# Mutating a minibinder against an McjB C-terminal domain protein

The starting design was a 76-residue minibinder whose three helices and long loop wrapped around a Microcin J25-processing protein McjB C-terminal domain-containing protein from Bacillales.

Target sequence: MLRKIKNLLAMNNRMKLYLLEALLYLGWARILKARQFAKVAPTLGIEREETSHEHHETTERTLGYVSRSVRTMAKHTPWESKCMVMAMAAMKMLERRGIESTLYLGTAKDHTGKMIAHAWLRSGPYYITGYEEMNKFITVNTFANKLSVRGEASKMRQTS

Starting binder: DEEDELTEEELELQLIIIEGWFQGNEDGNYSDSEEKKIDKFLDKLEEKQKKKRKKEPKPYEPPFDEEEEEELEELL

The predicted pose of the binder on its target:
């Protein structure tokens, strides 16, 4: 009890807000994952594209907060927050901050020959969620969130 | 590009693989006919991705403050 109170007092308010946001987006992603993929796909980005791997120093700190908050909070949700849920939540947190990302969907066969799947998220040169096992999987599809999901705003600017 | 362009059959296989995963949270149960087509498609993708992997560096985690990381580990 006393140690937890000390940790709360020491914790950066920014980190606390990221943890809360991660909890909410993990819940949102869990609900969304229960739907048909065709309804989910438009929220992920541009199919079969990838965002740049270019390093951006100005976003680096934000990437750290998003990665750690999602990965930490996913261990403590009352629902299952597996790789797809984590990747979608992190993708949305980055989107809210104007940061591009690429979601990867991959498959492999386990030792019994059964097909298994994995999802991971990248932004620039950094992997945000799901990277520990990504090399075991063949990428089947990618979704580049170039913020074109918000393309209505871009199109309106072009027409104005 | 011709190498990056998927046929209509390959687009359908891509969808079948992904929807199988989404629906079950389980890895898919495919008919023998579907599995053979999927295996051929995955072999094509794997060969293409081996060429790409020779170029890609190891995955990097974004850097993070060590003190804050310790706080996360102790809190949760």
């Amino acid at each position: 009890m006393l140690r937890k109170i000390k940790n709360l007092l020491a914790m950066n308010n920014r980190m606390k807000l990221y943890l809360l946001e991660a909890l909410l987006y993990l819940g949102w992603a869990r609900i969304l994952k229960a739907r048909q993929f065709a309804k989910v796909a438009p929220t992920l980005g541009i199919e079969r594209e990838e965002t740049s791997h270019e390093h951006h120093e100005t976003t680096e700190r934000t990437l750290g907060y998003v990665s750690r908050s999602v990965r930490t909070m996913a261990k403590h949700t009352p629902w299952e927050s597996k790789c797809m849920v984590m990747a979608m939540a992190a993708m949305k947190m980055l989107e809210r901050r104007g940061i591009e990302s690429t979601l990867y969907l991959g498959t492999a066969k386990d030792h019994t020959g059964k097909m298994i799947a994995h999802a991971w998220l990248r932004s620039g040169p950094y992997y945000i969620t799901g990277y520990e096992e990504m090399n075991k999987f063949i990428t089947v599809n990618t979704f580049a969130n170039k913020l074109s999901v918000r393309g209505e705003a871009s199109k309106m600017r072009q027409t104005s | 590009d011709e190498e990056d362009e998927l046929t209509e059959e390959e687009l359908e296989l891509q969808l079948i693989i992904i929807e199988g995963w989404f629906q079950g949270n389980e890895d898919g149960n495919y008919s023998d006919s579907e599995e053979k087509k999927i295996d051929k498609f995955l072999d094509k993708l794997e060969e293409k991705q081996k060429k790409k992997r020779k170029k890609e560096p190891k995955p990097y985690e974004p850097p993070f403050d060590e003190e804050e990381e310790e706080e996360l580990e102790e809190l949760l």

Helix 1 lay against a hydrophobic patch around the target's Phe37, Met84 and Leu105, and helix 2 followed the strand bearing Ile138. The long loop crossed target Tyr126 and Tyr127, bringing helix 3 alongside target Met15 and Arg68.

All structures and binding effects here are model predictions, not experimental findings. Each variant was built on and compared with the template, the best design so far. Mutated residues belong to the binder, and their contact partners to the target.

## Glu56→Gln, Pro59→Tyr and Pro63→Tyr

In the long loop, Glu56 grazed His53, Pro59 rested on Tyr127 and Met134, and Pro63 on Glu60 and Tyr126. With these mutations, the complex was predicted to form about as readily, and the template stayed. Tyr59 hydrogen-bonded to His53 while Tyr63 left Tyr126, so gains and losses may have cancelled.

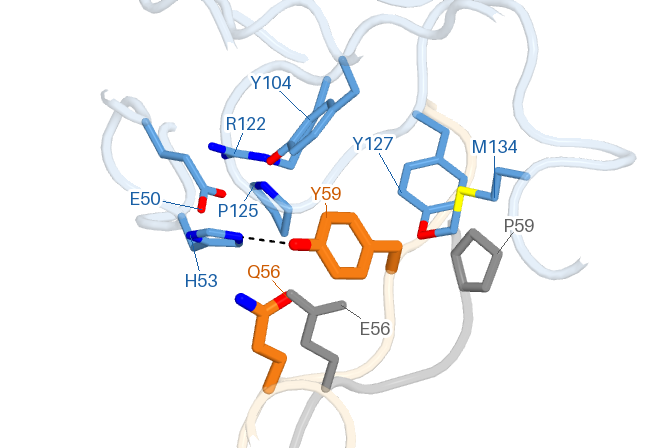
Pro59→Tyr and Glu56→Gln near target His53 and Tyr127, with old side chains gray, new ones orange and target residues blue. Only one of the repeated predictions is pictured each time, with dashes for its possible hydrogen bonds; the text follows the consensus of the predictions, so the two can differ.

## Glu19→Leu, Phe22→Asn and Asp39→Pro

Glu19 skimmed Phe37 and Ala38, Phe22 nestled among Lys33, Phe37, Val40 and Met84, and Asp39 formed a salt bridge with Lys109. The mutations were expected to weaken binding. No reliable pose emerged, but removing an aromatic anchor and putting proline into helix 2 were both plausible causes.

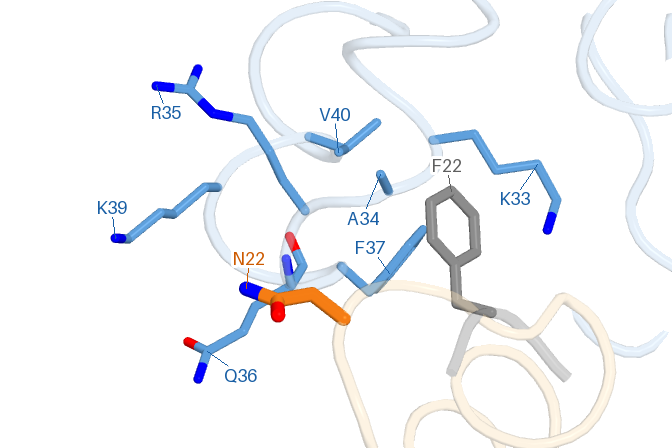
Phe22→Asn, overlaid on the template's pose, near target Lys33, Phe37 and Val40.

## Gln49→Ser, Pro62→Lys and Pro63→Lys

Gln49 in helix 2 hydrogen-bonded to the Thr139 backbone. Both loop prolines touched Tyr126, and Pro62's backbone bonded to Arg68. Once the mutations were applied, predicted binding went down. The variant could not be placed with confidence; the lysines may have loosened the loop and brought unwelcome positive charge near Arg68.

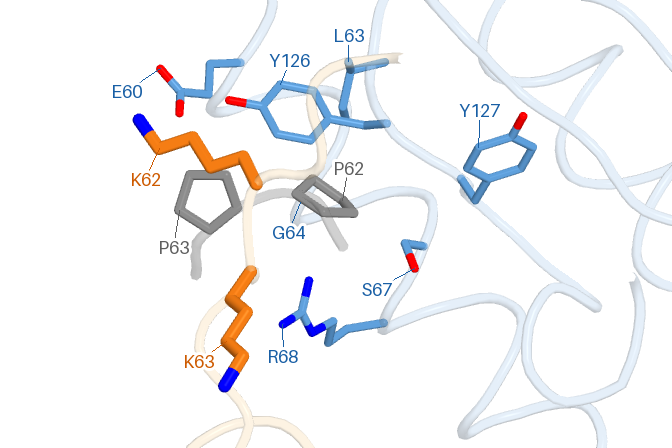
Pro62→Lys and Pro63→Lys, overlaid on the template's pose, near target Arg68 and Tyr126.

## Glu19→Tyr and Leu45→Ile

Glu19 sat at the fringe of the interface by Phe37, while Leu45 in helix 2 leaned on Ile138. The pair yielded a looser binder in the model. Tyr19 found no lasting partner and Ile45 kept Ile138. Helix 1 lost contacts with Val140 and Asn141, for reasons the mutated sites did not reveal.

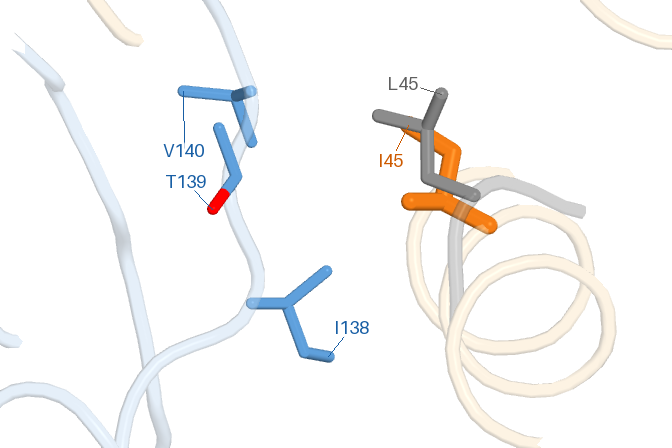
Leu45→Ile beside target Ile138, Thr139 and Val140.

## Leu11→Asp and Pro63→Asn

Leu11 in helix 1 lay against Arg48, and Pro63 against Glu60 and Tyr126. This variant's computed binding was weaker than the template's. Asp11 gained a salt bridge to Arg48, but Asn63 only brushed Glu60, and binder Glu61 and Pro62 lost their bonds to Arg68. A less well seated loop may have outweighed the new charge pair.

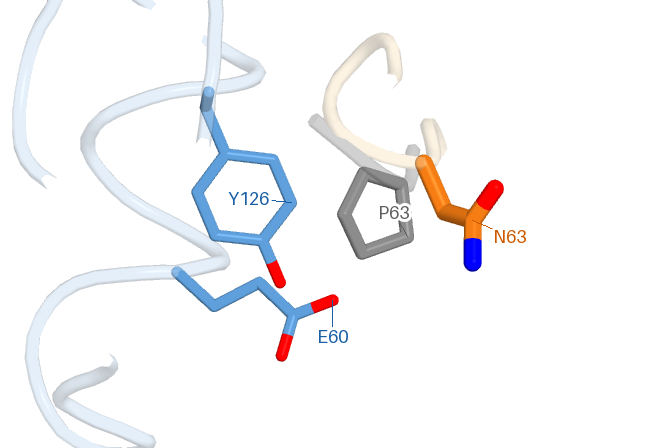
Pro63→Asn beside target Glu60 and Tyr126.

## Trp21→Ile and Gln49→Asn

Trp21 in helix 1 spanned Met84, Leu105 and Ala117 through Ala119, while Gln49 touched Ile138 and Thr139. After both mutations, the complex was predicted to form more readily, and this variant became the template.

Ile21 settled on Leu105, Gly106 and Ala117. Asn49 kept the hydrogen bond to Thr139's backbone and added one to its side chain. A compact hydrophobe may have suited these strands, or the shorter amide may have fitted better; neither was tested alone.

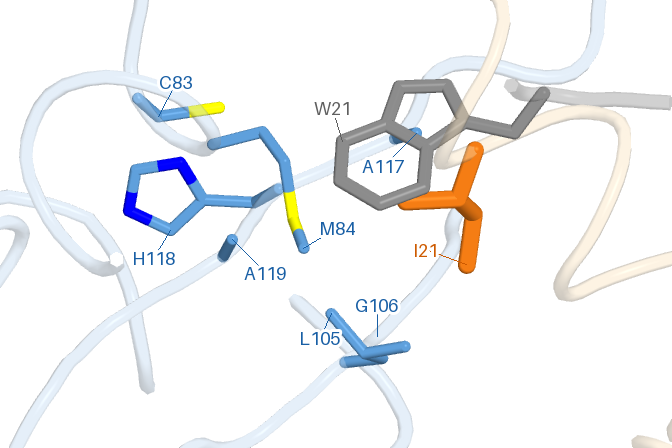
Trp21→Ile among target Met84, Leu105, Gly106 and Ala117.

## Gln14→Trp, Ile18→Val and Ile21→Ala

Along helix 1, Gln14 hydrogen-bonded to Arg48 and the Val140 backbone, Ile18 touched Phe37, Leu105 and Asn141, and Ile21 covered Leu105, Gly106 and Ala117. These mutations were expected to weaken binding. Trp14 lost Arg48, Val18 lost Leu105, and Ala21 reached only Leu105, suggesting an underfilled hydrophobic patch.

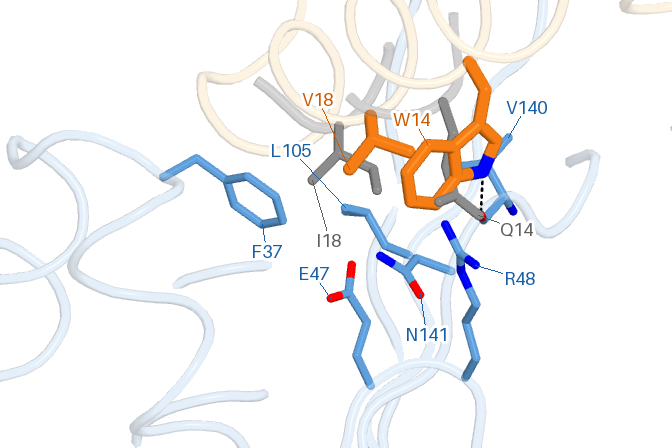
Gln14→Trp and Ile18→Val near target Phe37, Arg48 and Val140.

## Leu45→Phe, Pro59→Asn and Glu61→Gln

Leu45 now touched Val140, Pro59 rested on Tyr127, and loop residue Glu61 paired with Arg68 and Arg71. With the mutations applied, modelled binding fell. Phe45 shifted to Ile138, Asn59 had no stable partner, and Gln61 hydrogen-bonded to Arg68 and Tyr131. A neutral amide was perhaps a poor substitute for a carboxylate between two arginines.

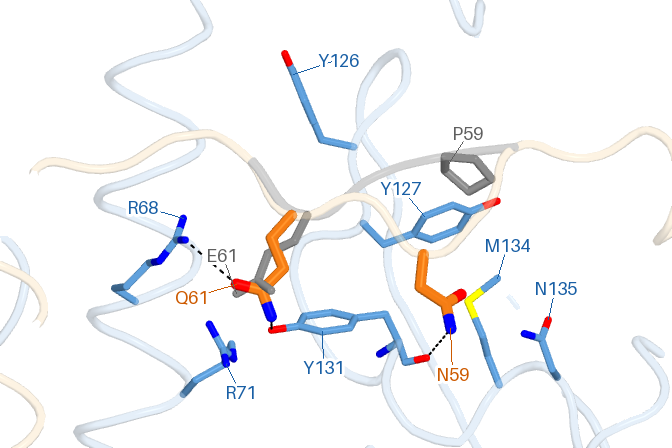
Glu61→Gln and Pro59→Asn near target Arg68, Arg71 and Tyr127.

## Leu45→Pro, Glu61→Asp and Leu76→Thr

Leu45 met Val140, Glu61 bridged the same arginines, and terminal Leu76 touched Thr72 and His76. These mutations yielded a far looser predicted binder. No dependable pose was found. Proline, lacking a backbone NH, may have disrupted helix 2, and aspartate has less reach than glutamate.

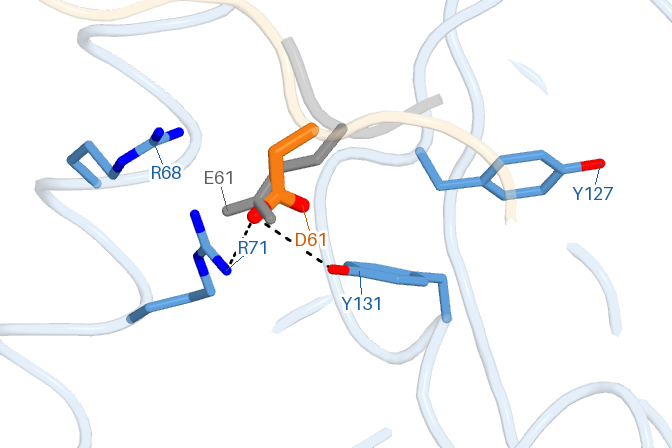
Glu61→Asp near target Arg68, Arg71 and Tyr131.

## Leu15→Glu, Phe22→Trp and Leu72→Tyr

Leu15 touched Phe37, Phe22 occupied the neighboring pocket, and Leu72 in helix 3 met Met15, Leu19, Arg68 and Thr72. This variant's predicted binding was stronger than the template's, and all three mutations were carried forward.

Trp22 additionally reached Met88 and hydrogen-bonded to the Arg35 backbone, which phenylalanine's ring cannot do. Tyr72 added Met11 and a hydrogen bond to Ser69, while Glu15 made no consistent contact. The larger aromatics probably filled their sites better, though their separate contributions were unknown.

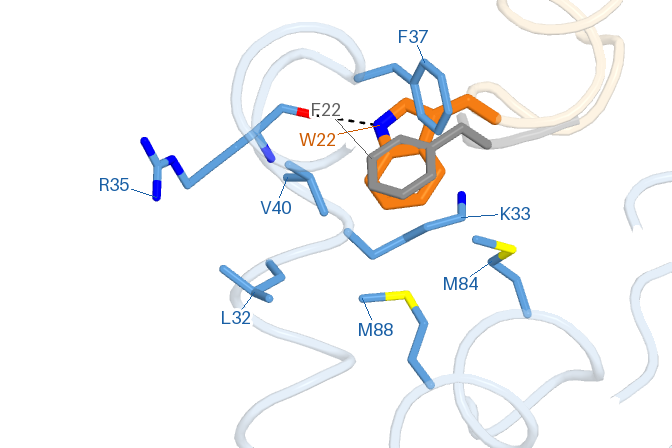
Phe22→Trp among target Arg35, Phe37, Met84 and Met88.

## Ile18→Thr, Glu26→Leu and Glu35→Tyr

Ile18 contacted Phe37, Leu105, Val140 and Asn141. Neither Glu26, in the short loop, nor Glu35, in helix 2, had a regular partner. With these mutations, the complex was computed to form more readily, making this the new template.

Thr18 kept Phe37 and hydrogen-bonded to Asn141, Leu26 lay across Met115, Ile116 and Ala117, and Tyr35 remained unengaged. Binder Glu15 also paired with Arg48, although close to the like-charged Glu47. The added hydrophobic surface and polar bonds may each have helped.

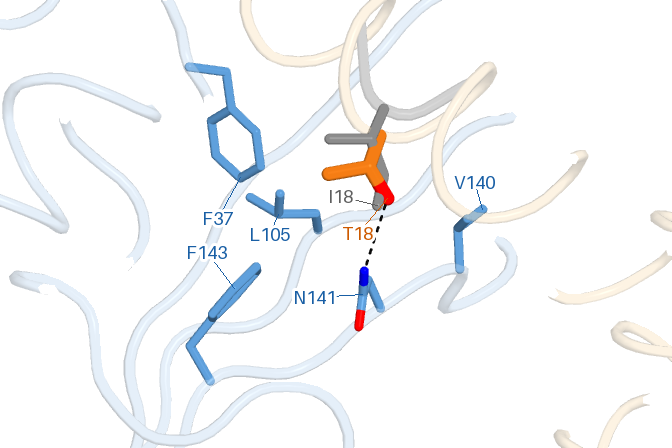
Ile18→Thr near target Phe37, Leu105 and Asn141.

## Leu42→Ala and Glu46→Ala

In helix 2, Leu42 rested on Thr107 and Glu46 on Ile138. Trimming both was expected to weaken binding. Ala46 still touched Ile138, but Ala42 lost Thr107 and scarcely reached Ile138, suggesting that the helix needed longer side chains to meet the strands.

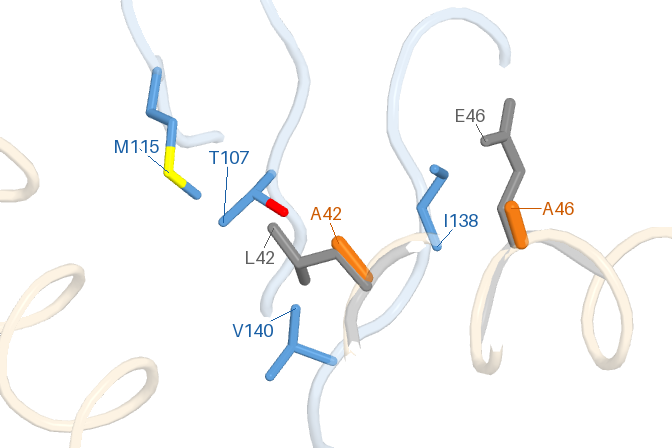
Leu42→Ala and Glu46→Ala near target Thr107 and Ile138.

## Asp27→Asn and Pro59→Val

Asp27 in the short loop touched Lys114 and hydrogen-bonded to the Met115 backbone; Pro59 met Tyr127, Tyr131 and Met134. With both mutations applied, predicted binding stayed about flat, and neither was kept. Asn27 preserved the hydrogen bond and Val59 retained Tyr127 and Met134, so similar shapes apparently did similar work.

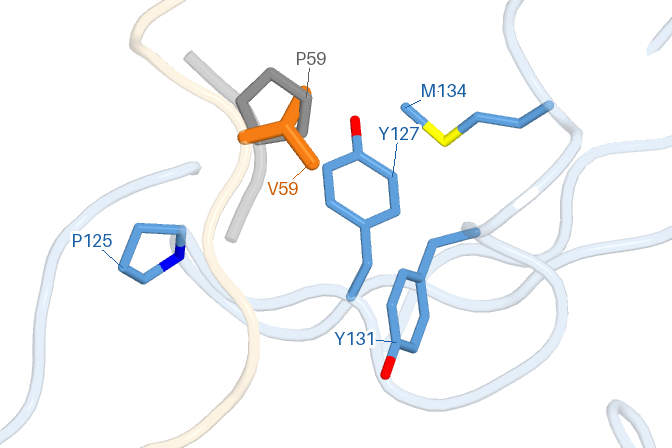
Pro59→Val beside target Tyr127, Tyr131 and Met134.

## Glu46→Leu, Lys52→Arg and Leu75→Trp

Glu46 touched Ile138, Lys52 formed a salt bridge with Glu50, and Leu75 in helix 3 sat among Asn7, Leu8, Met11 and Thr72. The mutations yielded a looser modelled binder. Leu46 kept Ile138, Arg52 lost the bridge, and Trp75 reached Leu19 and Met73 but left Thr72. The missing charge pair or a shifted helix end could have been responsible.

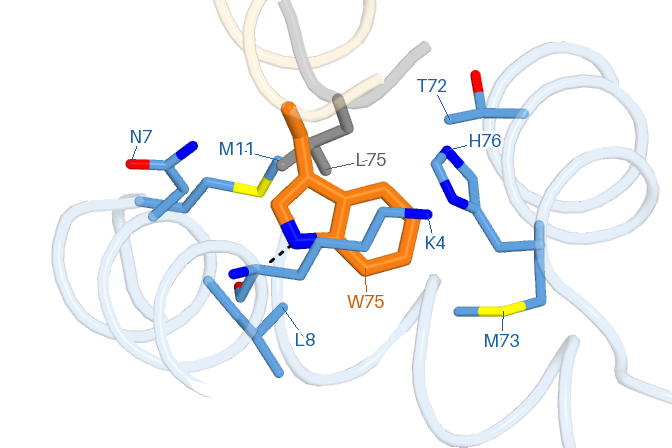
Leu75→Trp among target Asn7, Leu8, Met11 and Met73.

## Pro59→Tyr, Tyr72→Trp and Leu76→Met

Pro59's partners included Tyr131, Tyr72 filled the site around Met15, and Leu76 touched Thr72 and Lys75 while its backbone bonded to Lys4. This variant's computed binding was weaker than the template's. Trp72 added Tyr65, but Tyr59 lost Tyr131 and Met76 kept only Lys75. Those losses may have outweighed any benefit of the larger ring.

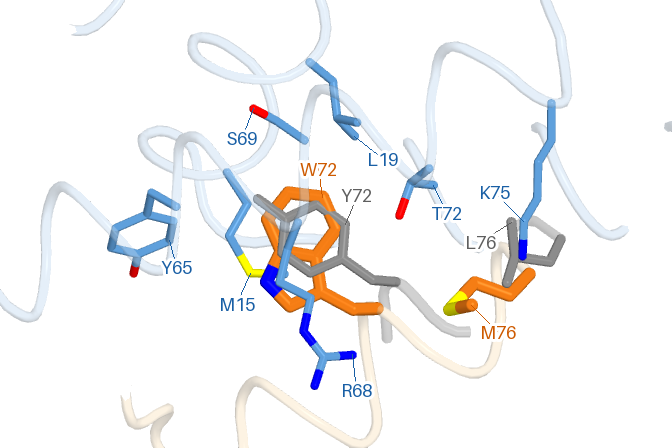
Tyr72→Trp and Leu76→Met near target Met15, Tyr65 and Lys75.

## Leu45→Trp and Glu69→Gln

Leu45 lay on Val140, and Glu69 in helix 3 paired with Arg68. After these mutations, the complex was predicted to form less readily. Trp45 moved to Ile138 and the Thr139 backbone, while Gln69 traded the salt bridge for a hydrogen bond to Thr72. Either the added bulk or the lost charge may have hurt.

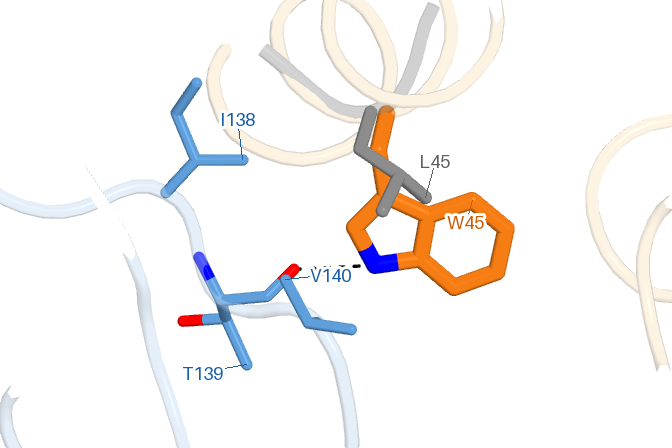
Leu45→Trp beside target Ile138, Thr139 and Val140.

## What this target wants from a binder

The best design carried Leu15→Glu, Ile18→Thr, Trp21→Ile, Phe22→Trp, Glu26→Leu, Glu35→Tyr, Gln49→Asn and Leu72→Tyr. Its predicted binding was far better than the starting design's, with a confidently modelled interface.

Final binder: DEEDELTEEELELQEIITEGIWQGNLDGNYSDSEYKKIDKFLDKLEEKNKKKRKKEPKPYEPPFDEEEEEEYEELL

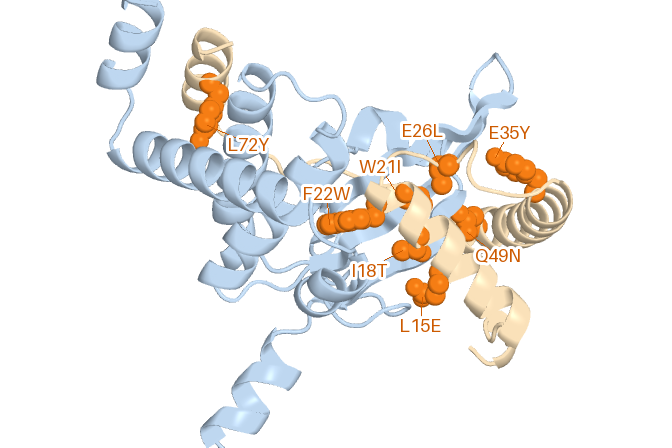
The final complex, with the target pale blue, the binder pale orange and side chains that differ from the start as orange spheres.

The predictions favored hydrophobic side chains sized to their sites: binder Trp22 in the pocket by target Phe37 and Met84, Ile21 on Leu105, Leu26 across Met115 to Ala117, and Tyr72 against Met15 and Leu19. They also favored keeping the binder's leucines at 42, 45 and 75, and its Pro62 and Pro63 against target Tyr126.

Around these, the preferred design used binder Gln14, Thr18 and Asn49 to hydrogen-bond along the target strand from Thr139 to Asn141. Acidic side chains at 39, 61 and 69 met target Lys109, Arg71 and Arg68, respectively, and binder Lys52 met Glu50.

The predictions disfavored variants that put proline in helix 2, shrank hydrophobic anchors to alanine, or neutralized the acids facing target Arg68 and Arg71. Extra bulk was no general remedy. Because mutations always came in groups, each single-position preference remains an inference.